The target is a pectinesterase inhibitor domain-containing protein from Linum tenue.

Its sequence: MEDLVGVSMKLTARNATRIVKRISRMLITRGAAMDPYCRHALGDCLELYADAKGELNDAAKDVFEYRDCFKANVEVSAAMDSASTCEDGFRERRYRSGHPLAVENEVFFRLTAVLLSFINMLHYN

The starting nanobody, numbered sequentially along the chain: QVKLQESGGGLVQPGESLTLSCAVSVRGGSIDEMGWYRQAPGKQREMVASINDYFTPLYLDSVKGRFTVSRDNTKNTVKLQMNSLKPEDTAIYYCNADIAEGEDSYDYWGQGTQVTVSS

Computed backbone of the complex, before any changes:
Amino acid sequence: MEDLVGVSMKLTARNATRIVKRISRMLITRGAAMDPYCRHALGDCLELYADAKGELNDAAKDVFEYRDCFKANVEVSAAMDSASTCEDGFRERRYRSGHPLAVENEVFFRLTAVLLSFINMLHYN
Amino acid sequence: QVKLQESGGGLVQPGESLTLSCAVSVRGGSIDEMGWYRQAPGKQREMVASINDYFTPLYLDSVKGRFTVSRDNTKNTVKLQMNSLKPEDTAIYYCNADIAEGEDSYDYWGQGTQVTVSS
């Protein structure tokens, strides 16, 4: 079980890194068609996924160094909420389905859900 | 060691087409994303197109519908098909690869290939 948690954490952290870099690429594209609303929502998502990377790093330490699966669960849940919060930011501003991060948010949410399931199975004692 | 080798640049007339190609040599890592950037004299480098295995390609708005990025994972090659070229497309075009090493990834750049569209 620890091996599955370790692999899942690595894959999830890499996915967060990919999303941060992809948002950064979108933001540095100076195309005239990016409206200020979309740019602002992307900036918010960039911060959310950068925080999620930190939360996943902390969760890995809590599982493997400190054997604290409860705290790791809280941290991975917070990372999962980054995807939901990013998604809600686009919806609140009337951005329709097909916004630029819809697939990224769904994939990251599912990766964190799998990771939480593995952490829940790992309970020490 | 990572090496990127661009090819396909040149001088063309407006309305003509070019295909840029970039071969990426990598040892011990996986390529997360590949793409093309360009820089005209006195301007900042800008992303033209970006492609990975998971998400739809990204394009600079001014090239959408004219340029198509594609990737061949068996040869680690990225191509940029540039149709309906305009003088404003004149720039040095750089190949980019974002290569995963553990939990992090790092950007690598080619030397650049000149594309000139005569005015």

Every structure and binding outcome here is a computer prediction, and none has been measured.

We begin with S105V, in the binder's CDR3, and it is predicted to weaken binding. Ser105 makes backbone and side-chain hydrogen bonds to the target's Lys21. Valine has no hydroxyl to offer, which may matter, but this candidate cannot be placed reliably on the target, so its contacts are unknown. The starting design remains the current lead.

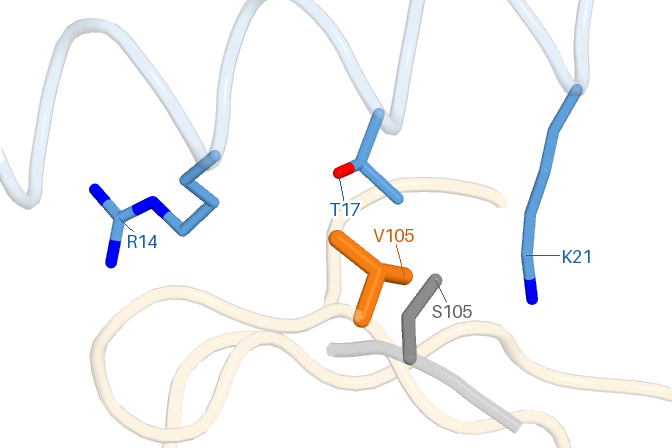
S105V beside target Arg14, Thr17 and Lys21, with the old side chain in gray, the new one in orange and target residues in blue. The close-ups each come from a single predicted structure, whose polar contacts are dashed; the text counts only contacts that most of the models share.

Next comes E103Y, also in CDR3, and the modelled interface improves. Glu103 only grazes the target's Lys10, Arg14 and Thr17, whereas tyrosine lies against Met9, Lys10 and Ala13. A broad ring probably suits this helical patch, where methionine, alanine and the stem of a lysine all present hydrocarbon. Elsewhere, the binder's Asp53 gains a salt bridge with target Arg18, while its Tyr54 and Phe55 give up some packing. This candidate becomes the current lead.

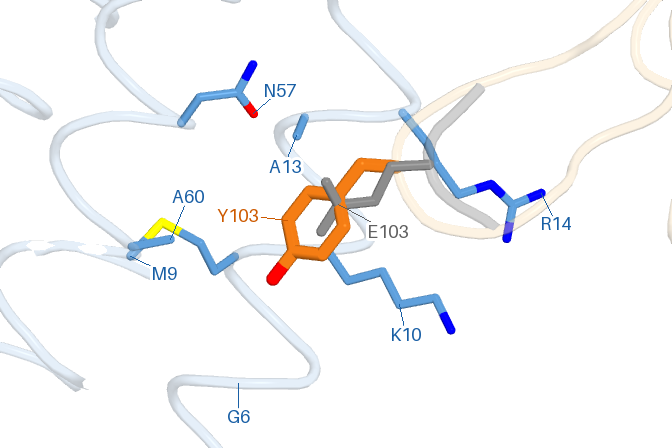
E103Y with target Met9, Lys10, Ala13, Arg14 and their neighbours.

Now we try S105V on this new background, and it is predicted to strengthen binding greatly. Valine trades serine's hydrogen bonds to Lys21 for packing against target Arg14, Thr17 and Lys21. The rest of the loop engages too: Gly102 makes a backbone hydrogen bond to Arg14, Tyr103 reaches target Ala60, and Asp104 hydrogen-bonds to Thr17. The binder's Ser30 and Asp98 each lose a polar contact.

The same swap has thus gone both ways, and only position 103 differs between the backgrounds. Perhaps the tyrosine holds the loop where valine can pack usefully. We carry both swaps forward.

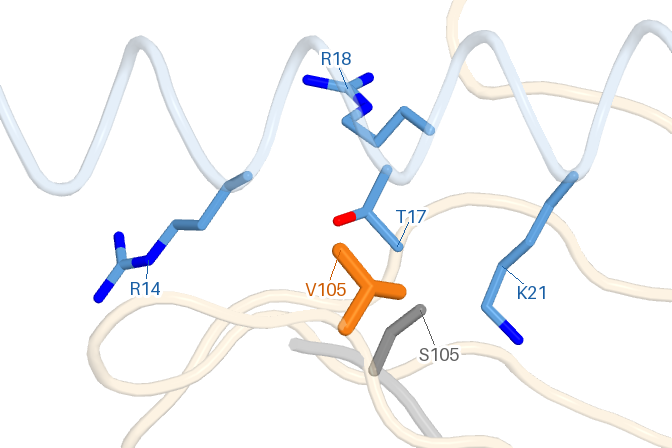
S105V against target Arg14, Thr17, Arg18 and Lys21.

Moving to CDR1, the D32Y candidate is expected to be a stronger binder. Asp32 packs against target Arg18 and forms a salt bridge with it; tyrosine gives up the charge pairing but covers both Arg14 and Arg18. Arginine's flat end and long stem make good surfaces for an aromatic ring. That packing seems to outweigh the losses, which include the salt bridge from the binder's Glu33 to target Arg25. Tyr32 joins the current lead.

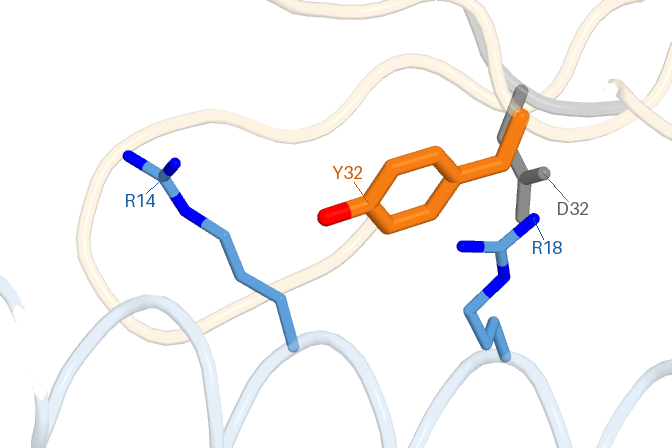
D32Y alongside target Arg14 and Arg18.

At the same position, Y32A is predicted to weaken binding. Alanine still touches Arg18 but no longer reaches Arg14, and the return of Glu33's salt bridge does not make up the difference. This suggests that the ring contributes something of its own, beyond removing aspartate. We keep the tyrosine.

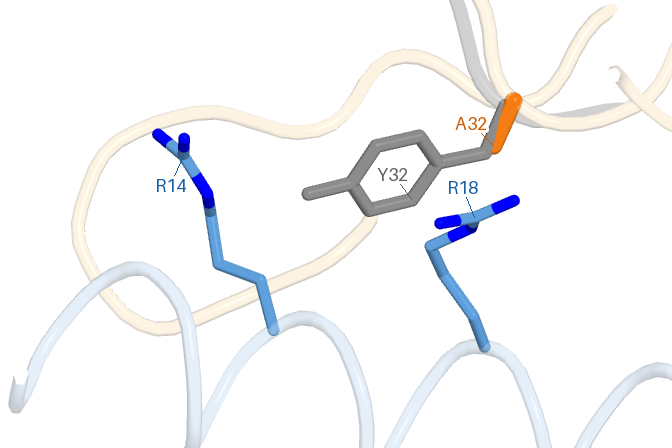
Y32A with target Arg14 and Arg18.

With T56Q/A100G/V105S, the modelled interface improves. In CDR2, Gln56 keeps the backbone hydrogen bond that threonine makes to target Arg22. In CDR3, Gly100 only brushes Arg14, where alanine packs against it, and the restored Ser105 exchanges valine's packing for hydrogen bonds to Lys21. Meanwhile, Tyr32 adds hydrogen bonds to Arg14 and Arg18, and Glu33 pairs with Arg25 again.

Glycine's flexibility might let the loops settle more closely, but the swaps arrive together and we cannot credit any one of them. All three pass into the current lead.

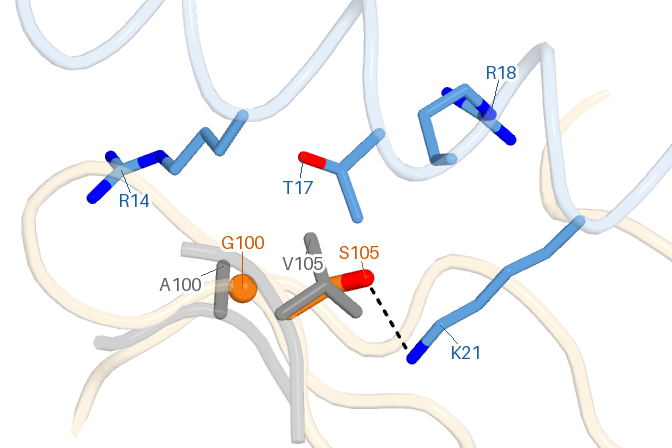
V105S and A100G near target Arg14, Thr17, Arg18 and Lys21.

D98E, in CDR3, leaves predicted binding about the same. Asp98 forms salt bridges with target Lys21 and Arg25. The longer glutamate keeps the one to Arg25 and packs against Arg18 and Lys21, while Tyr32 loses its backbone hydrogen bond to Arg18. Either acid appears acceptable on this positively charged helix, and the current lead stays as it is.

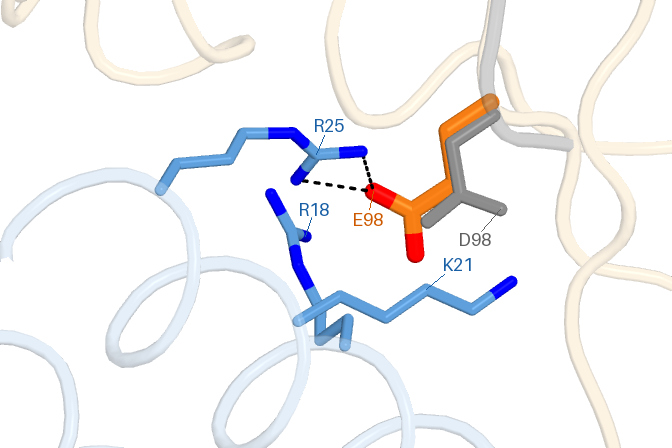
D98E among target Arg18, Lys21 and Arg25.

The P57Q/G100E/S105H candidate is expected to be a much weaker binder. In the current lead, Pro57 and Gly100 make only glancing contact with target Arg22 and Arg14 respectively, and Ser105 hydrogen-bonds to Lys21. The variant has no trustworthy placement, so there are no new contacts to read. Larger side chains could crowd CDR3, or losing proline could loosen CDR2, but these are guesses. We set it aside.

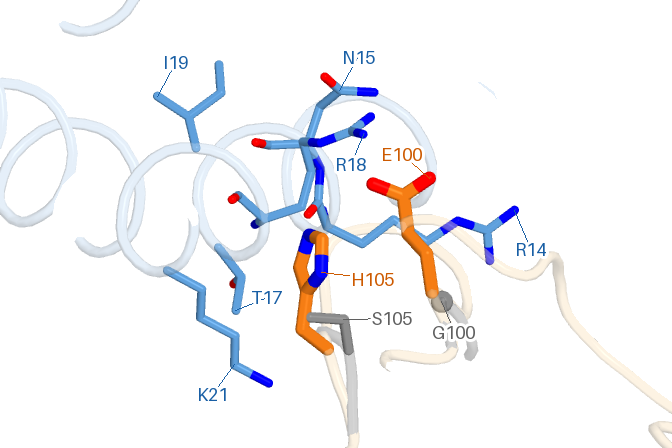
S105H and G100E, with the variant laid onto the earlier design's pose, near target Arg14, Thr17, Arg18 and Lys21.

Back at position 98, D98Q is predicted to weaken binding. Glutamine packs against Arg18 and Lys21 as glutamate does, but offers Arg25 only a hydrogen bond in place of a salt bridge. The binder also loses Glu33's salt bridge to Arg25, a hydrogen bond from Ser105 to Lys21 and Tyr32's backbone bond to Arg18. Since glutamate is tolerated and its neutral counterpart fares worse, the negative charge is probably what counts. Asp98 stays.

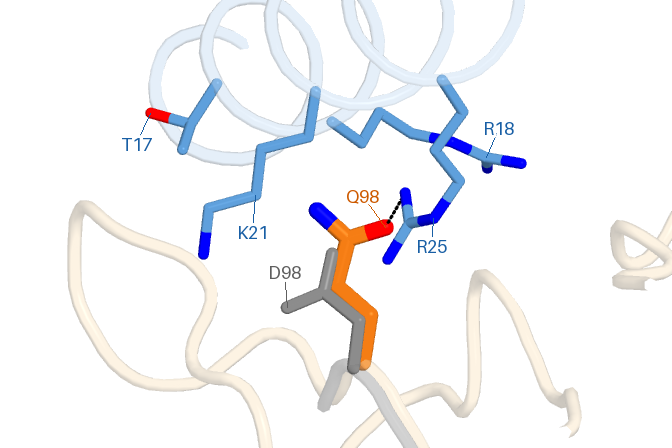
D98Q with target Thr17, Arg18, Lys21 and Arg25.

When we make E33P in CDR1, the modelled interface deteriorates sharply. Glu33 forms salt bridges with target Arg22 and Arg25, whereas proline merely rests against Arg25. Next door, Tyr32 loses its hydrogen bonds to Arg14 and Arg18, and the binder's Asn52 comes away from Arg22. Proline removes a charge and also constrains the backbone, and both effects may contribute. We retain Glu33.

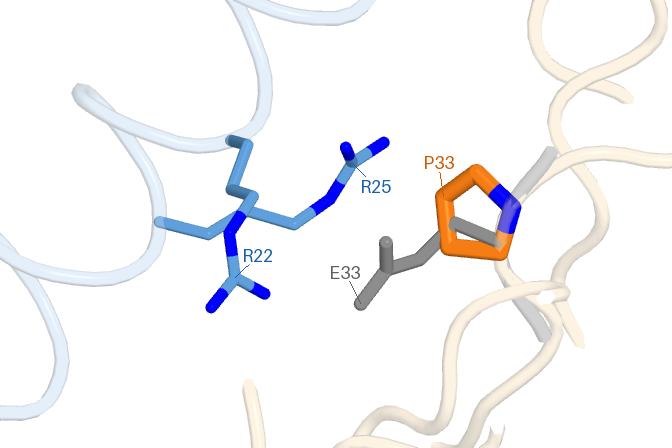
E33P facing target Arg22 and Arg25.

Q56R/D104G/S105V is predicted to weaken binding severely, and the nanobody sits differently on the target. Arg56 finds no stable partner, where Gln56 has its backbone bond to Arg22. Asp104 hydrogen-bonds to target Thr17 and pairs with Lys53, but glycine only skims target Asn57 and Ala60. Val105 now lies away from Lys21, packing on Ala13 and making a backbone hydrogen bond to Asn57.

Adding a positive charge and removing a negative one plausibly suits this basic surface poorly, though we cannot separate the three effects. The current lead holds.

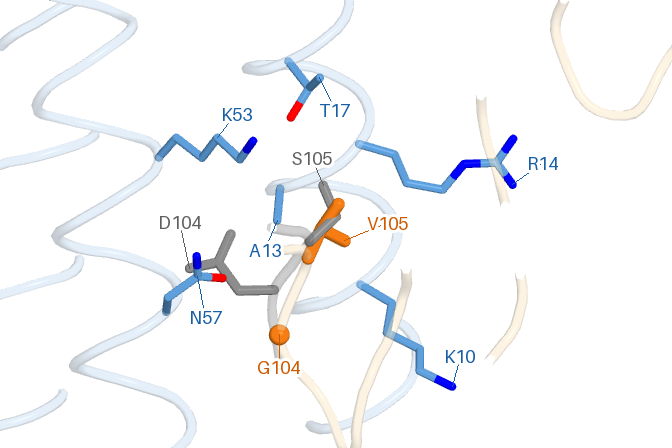
S105V and D104G, with the old binder laid onto the new pose, near target Ala13, Thr17, Lys53 and Asn57.

In CDR2, S50G/N52S/Y54E gives what is expected to be a far weaker binder. Position 50 loses its faint contact with target Arg22 and Arg25. Asn52 packs on Arg22, but serine only grazes Arg18. Position 54 leaves the target's Val103 and, as glutamate, forms a salt bridge with Arg18.

The binder's Phe55 and Asp61 gain some packing, yet Glu33 loses its salt bridge to Arg22 and Gly102 its backbone bond to Arg14. A new charge pair apparently cannot offset the wider rearrangement, whichever swap causes it. None of them is kept.

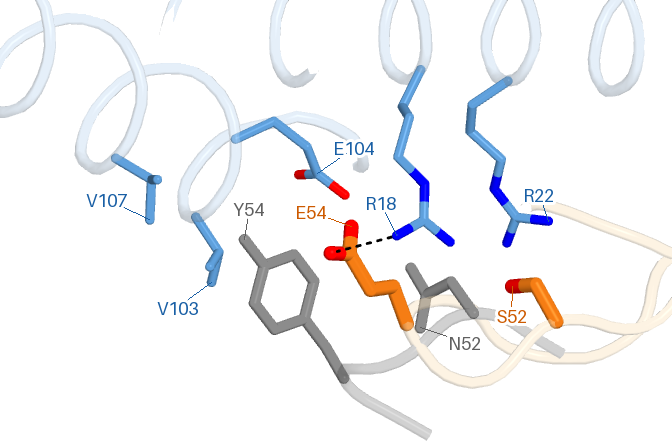
Y54E and N52S with target Arg18, Arg22, Val103, Glu104 and Val107.

With Y106F in CDR3, the modelled interface is essentially unchanged. Both rings sit at the fringe of target Lys21, so the hydroxyl seems to do little for the interface. The binder's Asp61 picks up a contact with target Arg30, to no clear benefit, and we keep Tyr106.

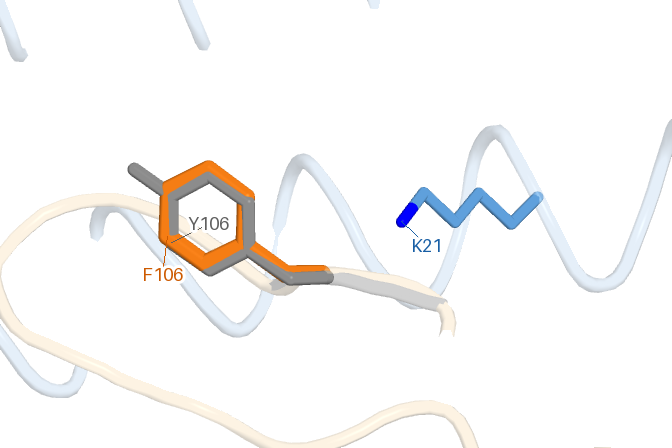
Y106F next to target Lys21.

Y32F is expected to bind about as well as the current lead. Phenylalanine loses tyrosine's hydrogen bond to Arg14 but preserves the packing on both arginines and the backbone bond to Arg18. Taken with the alanine result, this points to the ring as the useful part of the side chain. Tyr32 remains.

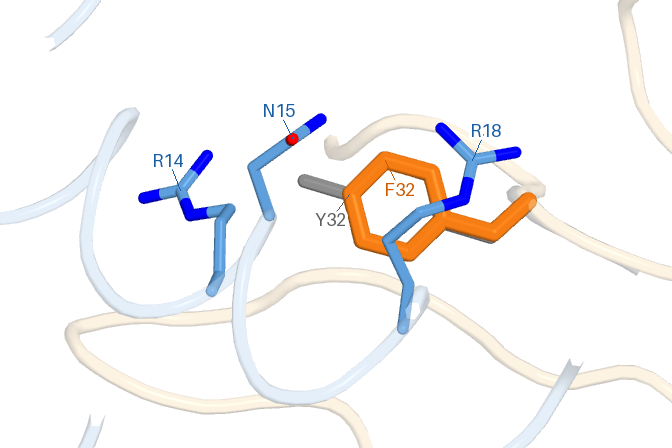
Y32F beside target Arg14, Asn15 and Arg18.

L58Y, in CDR2, is predicted to weaken binding greatly. Leu58 nestles against target Arg22, Arg25 and Met26. With tyrosine there, no dependable arrangement of the complex emerges, so new contacts cannot explain the result. A reasonable inference is that the longer, rigid ring does not fit where leucine does. We keep the leucine.

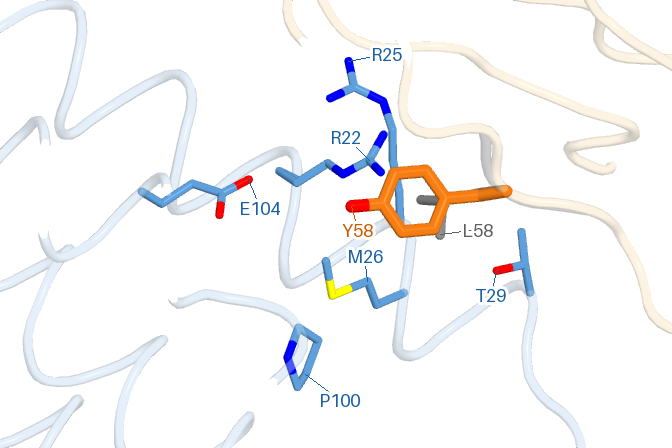
L58Y, with the variant laid onto the earlier design's pose, near target Arg22, Arg25, Met26 and Thr29.

The best design overall is therefore the starting nanobody with D32Y/T56Q/A100G/E103Y, and with position 105 back at serine. It is expected to be a much stronger binder than the start, and its interface is modelled with confidence.

Its sequence: QVKLQESGGGLVQPGESLTLSCAVSVRGGSIYEMGWYRQAPGKQREMVASINDYFQPLYLDSVKGRFTVSRDNTKNTVKLQMNSLKPEDTAIYYCNADIGEGYDSYDYWGQGTQVTVSS

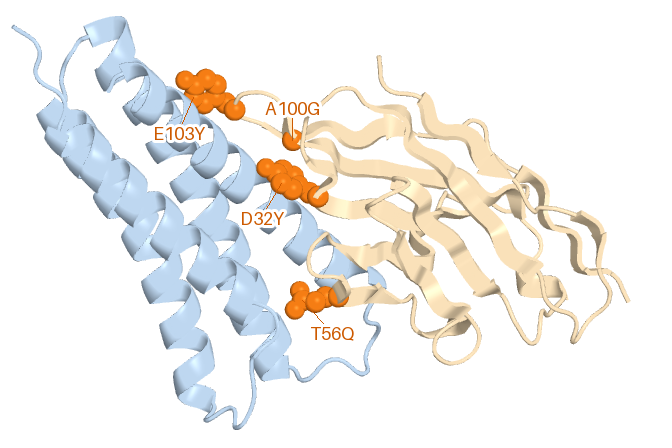
The whole final complex, with the target in pale blue, the binder in pale orange and the side chains that differ from the start as orange spheres.

What does this target want from a binder? The predictions favor a mix of rings and acids along its positively charged helix. The rings belong at binder position 103, over target Met9, Lys10 and Ala13, and at position 32, where tyrosine or phenylalanine spans Arg14 and Arg18. The acids belong at position 33, facing Arg22 and Arg25, and at position 98, where aspartate or glutamate reaches Arg25. The binder's Asp53, Asp104 and Asp107 add further salt bridges, though none is tested alone.

The predictions also favor keeping leucine at 58, alongside the framework's Met47, which packs on target Arg25, Ile28 and Thr29. Position 105 does well with a small residue, with the choice of serine or valine depending on the rest of the binder. They argue against alanine at 32, proline at 33, a neutral amide at 98 and tyrosine at 58. More tentatively, because these swaps come in groups, they discourage enlarging positions 100 and 105, trimming CDR2, or making the binder's face more positive.